The target is the blue light- and temperature-regulated antirepressor YcgF from Alphaproteobacteria.

Target sequence: MNLTRLVYYSQHNPSMSLGVPDLIATCHRNNAALDVTGFLQFNGHSFLQVLEGGRAEVSSLYNRIVTDPRHLNVILIQCCDVRERMFPGWSMGLHEGMDEQTKKVFLRYFSGNTVNPETIGADSLLAALRDLSREMA

Starting minibinder sequence: RKSYVFAFPRDELAAVPDSEAYAYAESLVRRYRRMVRERADDGDLTEDEIEEHVANFRPILSMFLSFLQ

A model of the two together, with the target as the first chain:
Amino acid sequence: MNLTRLVYYSQHNPSMSLGVPDLIATCHRNNAALDVTGFLQFNGHSFLQVLEGGRAEVSSLYNRIVTDPRHLNVILIQCCDVRERMFPGWSMGLHEGMDEQTKKVFLRYFSGNTVNPETIGADSLLAALRDLSREMA
Amino acid sequence: RKSYVFAFPRDELAAVPDSEAYAYAESLVRRYRRMVRERADDGDLTEDEIEEHVANFRPILSMFLSFLQ
């Protein structure tokens, strides 16, 4: 079975929030999407997410993200076939915040703390996210 | 000191019937709030700051749950 890895950046739309009724409306089963694993970093403003799974499932999730008004400026950073998952132990891990430890992880791979999704190297970003998932666990 | 890690429990979510989906989503919010508050004992977060982290978590939870449709 082939695995697809997709990495994207987006900005949170702060004028769009979900109340309790919206959580109910979105909380329905889709067992195919449960085979997708990954890692999500949110610093209060921007999302960086890695999705790994079957090509159809990853594509469907990305299409829903792109059309979701809660996301602004969605930018695809990488989409490729991979032989193994980078985040197999996480159904979807979350790192929320941008503290000094997180900034030190980013400095391992970048000359600054700011991610520019138009120019960032995908391999460096993936390495930083993997380090975050291991060092913060 | 304002960074938190949370693992969404895939197997747990897969077992939740539609009739319990709302209660489960709120239980995840309560779990996240508890985790942040426990760390606040070391870091002196106010209740307003704790709720700010919870407010950041809600859109992430909504996005994660919408992927399961």

All structures and effects on binding described here are computed predictions, not measurements.

## Variant 1: Y4V

The binder's loop residue Y4 only grazes target L94. Placed in the starting design, Y4V seems inconsequential for predicted binding. V4 forms a backbone hydrogen bond with target E96, and the aromatic ring appears dispensable. The starting design remains the current lead.

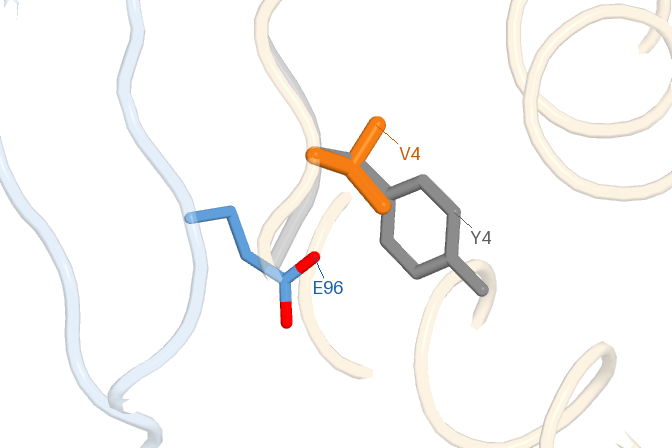
Y4V beside target E96, with the old side chain in gray, the new one in orange and target residues in blue. These views use one predicted model apiece and draw its polar contacts as dashes; only those that persist from model to model count as bonds in the text.

## Variant 2: D18W

D18, in the binder's second helix, lies at the fringe of target H28 and R29. The D18W variant is predicted to keep the lead's affinity and is set aside. Tryptophan merely brushes target I24, probably burying too little surface to matter.

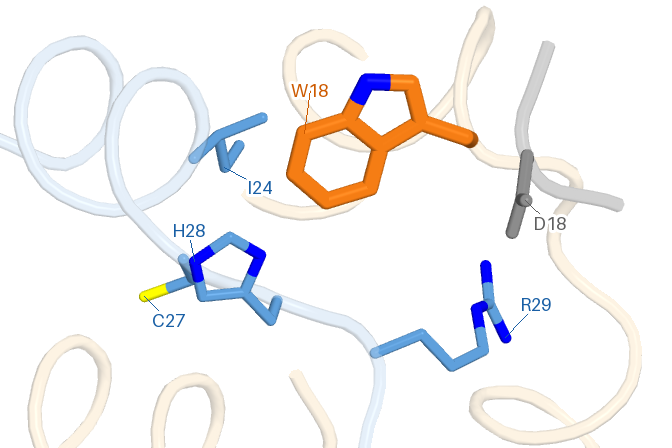
D18W with target I24, C27, H28 and R29.

## Variant 3: Y4E

This swap puts an acid in place of binder Y4, which skims target L94. Under Y4E, predicted affinity goes down, and the lead stays. The binder cannot be placed reliably, so contacts offer no explanation.

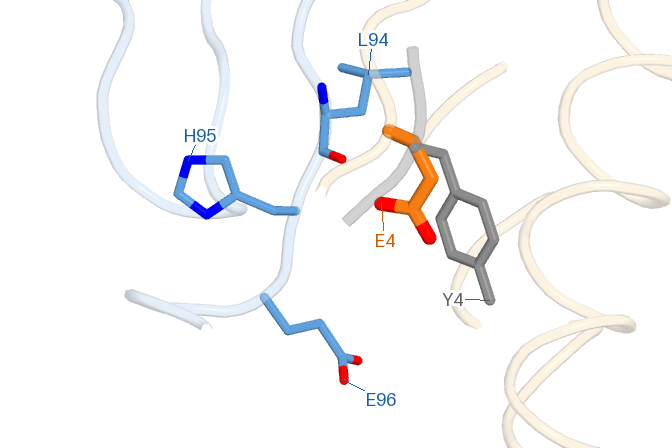
Y4E with target L94, H95 and E96.

## Variant 4: V5D

Binder V5, in the same loop, rests against target M136. In the V5D variant, modelled binding is about as strong as in the lead, which is retained. Aspartate still contacts M136, suggesting that this pose does not require a hydrophobic residue here.

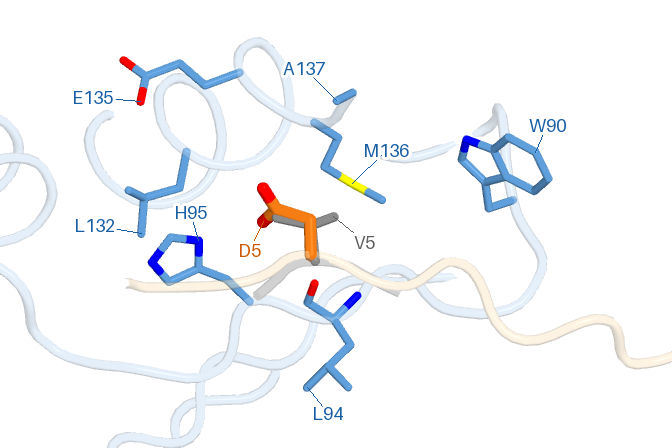
V5D with target W90, H95, E135 and M136.

## Variant 5: R1E

R1E reverses the charge of the binder's first residue, which lightly touches target D99. The swap seems to make no difference to predicted binding and is not kept. E1 only skirts target M98 and D99, perhaps too loosely for its charge to count.

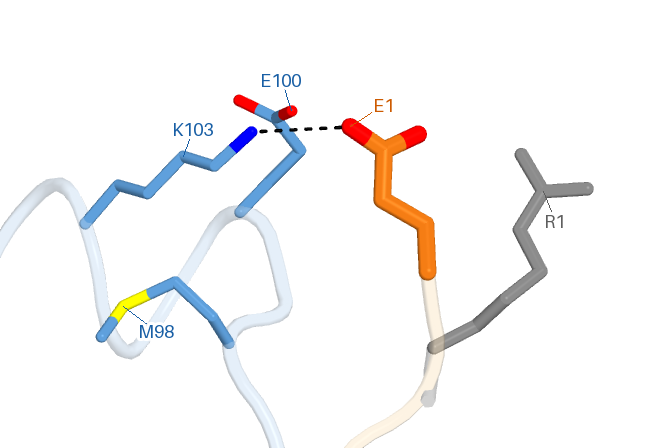
R1E near target M98, E100 and K103, with the old binder laid onto the new pose.

## Variant 6: Y22R/F67Y

Binder Y22, in the second helix, contacts target I24, while F67, in the third, lies against target L61 and I65. The Y22R/F67Y variant is predicted to gain a great deal of affinity and becomes the current lead.

R22 meets target P21 and forms a salt bridge with target D22. Y67 keeps the ring's hydrophobic contacts and adds hydrogen bonds to target D68 and H71. Both swaps plausibly help by pairing with polar groups, but this variant cannot divide the credit.

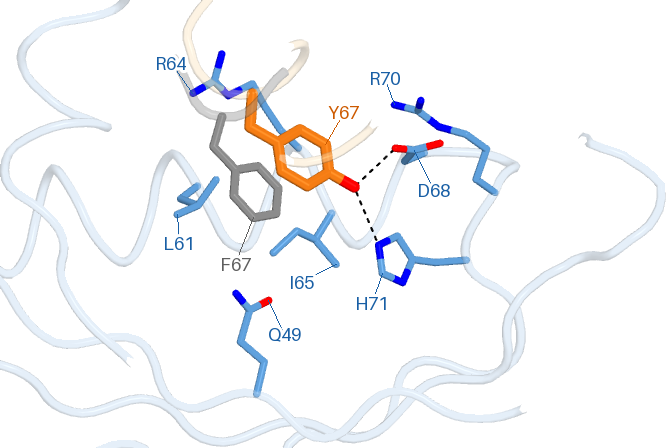
F67Y with target L61, R64, I65, D68 and H71.

## Variant 7: A21L

Binder A21, in the second helix, touches target I24. Under A21L, predicted affinity goes up, and the swap joins the lead. Leucine reaches target C27 and R29, probably covering surface that a methyl group leaves open. Contacts also shift at the binder's N-terminus, where R1 gains a salt bridge with target E96.

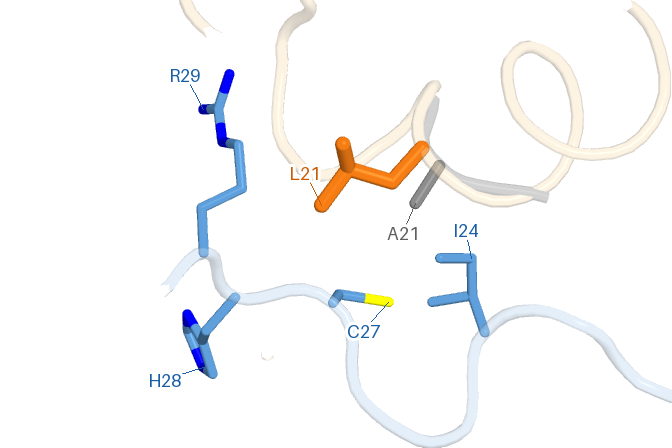
A21L near target I24, C27, H28 and R29, with the old binder laid onto the new pose.

## Variant 8: L68Y/Q69S

At the binder's C-terminus, L68 contacts target A33 and L34, and Q69 hydrogen-bonds to target A25 and T26. In the L68Y/Q69S variant, modelled binding is weaker than in the lead, so neither swap is kept. Y68 preserves leucine's contacts, while S69 touches target C27 but loses the bonds to A25 and T26. Serine's short reach may be responsible, though tyrosine's bulk could contribute.

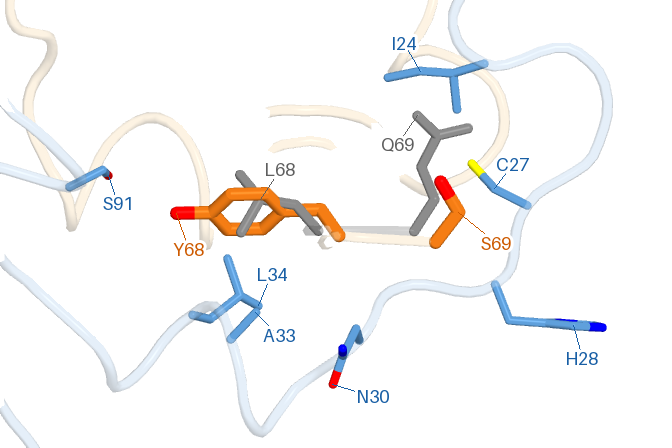
L68Y/Q69S with target I24, C27, N30, A33 and L34.

## Variant 9: S3Q/V5W

Binder S3 now hydrogen-bonds to the backbone of target E96, and V5 nestles among target residues including F39, W90, H95 and M136. In the lead, S3Q/V5W seems highly unfavorable to predicted binding and is dropped.

Q3 bonds to target H95 and T102 instead. W5 reaches target M92 and G93, and the backbone pairing between the chains shifts. The larger side chains may push this segment out of register, although neither is tested alone.

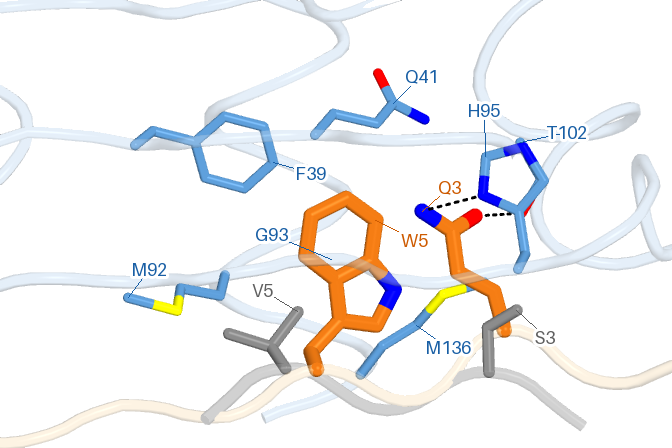
S3Q/V5W with target F39, M92, H95, T102 and M136.

## Variant 10: F8I

F8, on the binder's strand, contacts target S91 and pairs with its backbone. The F8I variant is expected to gain affinity and becomes the current lead. I8 makes backbone hydrogen bonds with both S91 and M92 of the target. Beta-branched residues favor extended conformations, so isoleucine may steady the strand pairing.

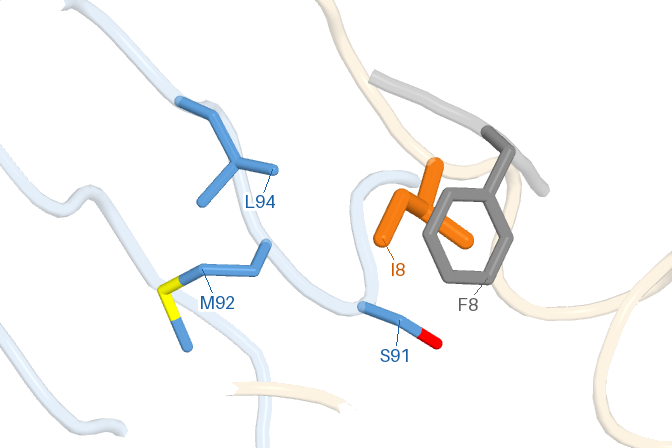
F8I with target S91, M92 and L94.

## Variant 11: L65F/Y67L

In the binder's third helix, L65 touches target I24, and Y67 hydrogen-bonds to target D68 and H71. Under L65F/Y67L, predicted affinity falls, leaving the lead unchanged. F65 still meets I24, and L67 retains contact with target L61 and I65 but cannot make tyrosine's side-chain hydrogen bonds. Their loss is a likely cause, though L65F may share the cost.

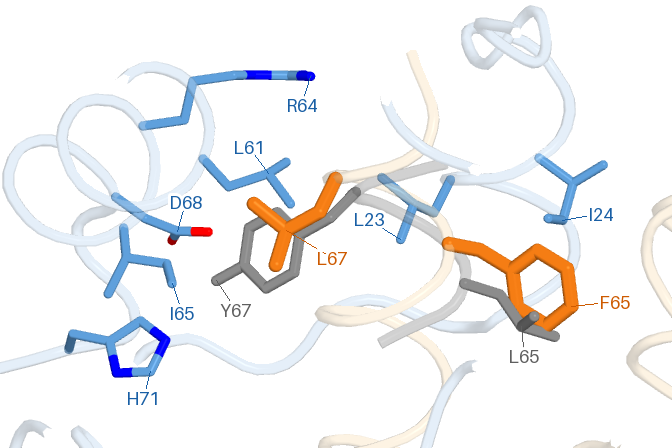
L65F/Y67L with target I24, L61, I65, D68 and H71.

## Variant 12: I8F/R22L

Binder I8 pairs with target S91 and M92, and binder R22 forms its salt bridge with target D22. In the I8F/R22L variant, computed binding is far weaker than in the lead, which stands. F8 keeps its backbone bond to M92, while L22 contacts target P21 and I24 without a salt bridge. Undoing F8I probably explains part of the drop, and the lost charge pair may add to it.

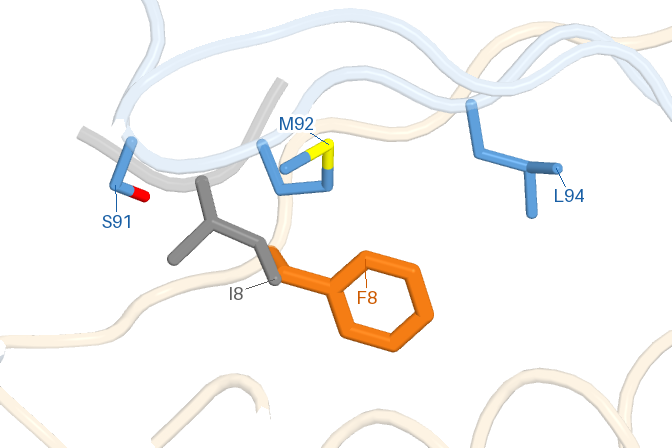
I8F with target S91, M92 and L94.

## Variant 13: A25V/L61I

Binder A25, in the second helix, sits against target L23 and I24, and binder L61, in the third, spans target L23 and L94. A25V/L61I appears unfavorable to predicted binding and is not adopted. V25 has no lasting target contact, and I61 only grazes target M92 and L94. Beta-branching may suit these helices poorly, but the two effects cannot be separated.

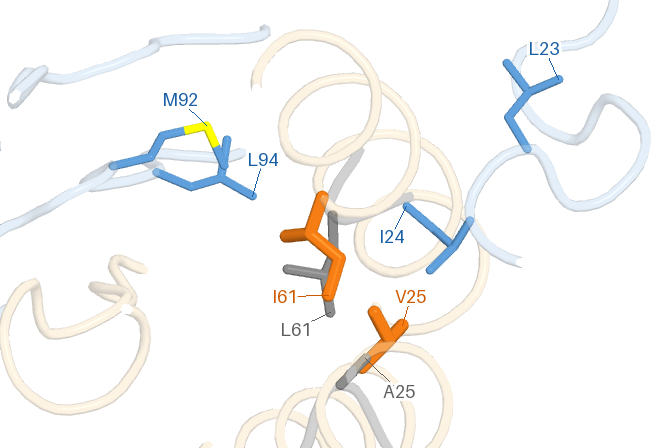
A25V/L61I with target L23, I24, M92 and L94.

## Variant 14: L68S

Binder L68 leans on target A33 and shares a backbone hydrogen bond with target N30. The L68S variant is predicted to lose much affinity and is discarded. Serine keeps the backbone bond but loses A33, which suggests that a nonpolar side chain matters here.

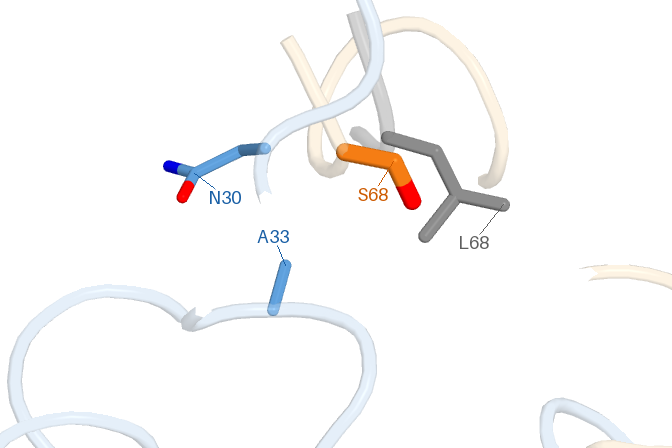
L68S with target N30 and A33.

## Variant 15: L68D

The same binder leucine, beside target N30 and A33, now becomes aspartate. Under L68D, predicted affinity drops steeply, and the lead keeps L68. Aspartate touches target H28 but loses both the A33 contact and the N30 bond. Like serine, it is probably too short and polar to replace leucine.

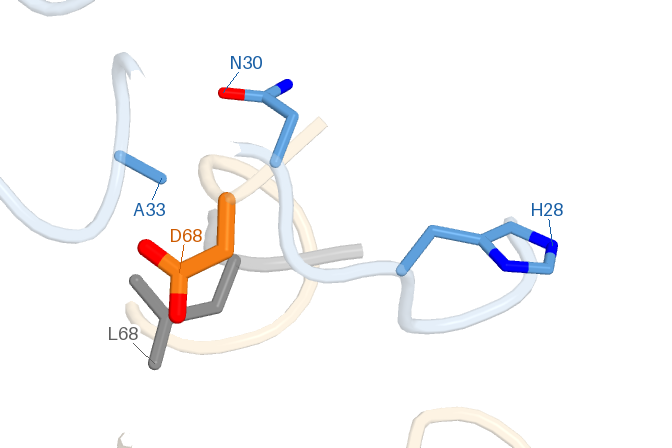
L68D with target H28, N30 and A33.

## Variant 16: A7G

A7, on the binder's strand, rests on target W90. In the A7G variant, modelled binding is weaker than in the lead, so alanine stays. G7 makes only glancing contact with target W90, M92, G93 and M136. Removing the methyl group likely costs packing and loosens the strand.

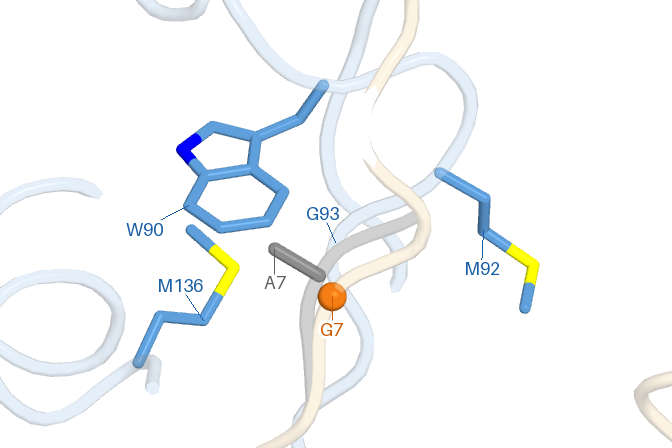
A7G with target W90, M92, G93 and M136.

## Variant 17: R39V/M63D

Binder R39, in the second helix, hydrogen-bonds to the backbone of target M136 and A137. Binder M63, in the third, lies among target L18, F47, R70 and H71. R39V/M63D seems strongly unfavorable to predicted binding and is not carried forward.

V39 has no consistent target contact, and D63 contacts only target R70, gaining a salt bridge there. That bridge apparently cannot offset the combined loss of hydrophobic packing and hydrogen bonds.

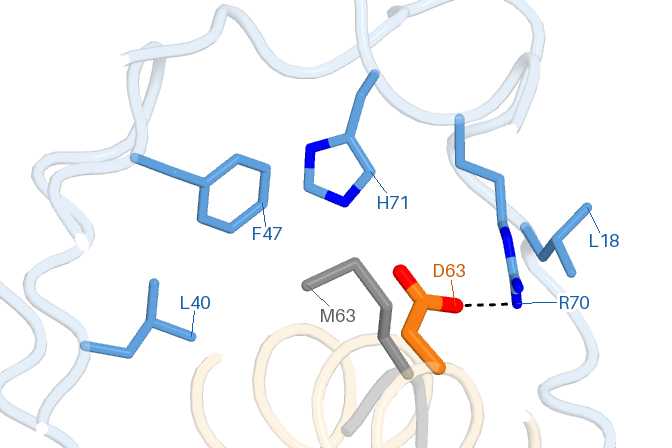
M63D with target L18, L40, F47, R70 and H71.

## The final design

The best design overall carries Y22R/F67Y, A21L and F8I, and is predicted to bind far better than the start.

Final sequence: RKSYVFAIPRDELAAVPDSELRAYAESLVRRYRRMVRERADDGDLTEDEIEEHVANFRPILSMFLSYLQ

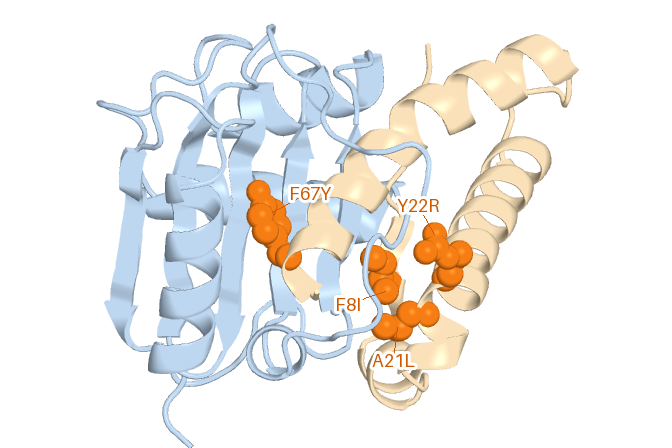
The final complex, with the target in pale blue, the binder in pale orange and the side chains changed by F8I/A21L/Y22R/F67Y as orange spheres.

## What this target wants

The predictions favor a binder strand paired with target S91, M92 and L94, with alanine over glycine at position 7 and isoleucine over phenylalanine at 8. Along the binder's helices, they favor nonpolar side chains: L21, A25 and L61 around target L23 and I24, M63 beside target F47, and L68 against target A33. Polar partners complete the modelled interface, with binder R22 pairing with target D22, binder Y67 with target D68 and H71, and binder Q69 with target A25 and T26.

The predictions argue most directly against small polar residues at binder position 68, glycine at 7 and, with an uncertain pose, glutamate at 4. Paired swaps also warn against enlarging 3 and 5, beta-branching at 25 and 61, and giving up R39 and M63 together. Positions 1 and 18 each tolerate a drastic swap in the starting design, but both form salt bridges in the final model, so that freedom may not carry over.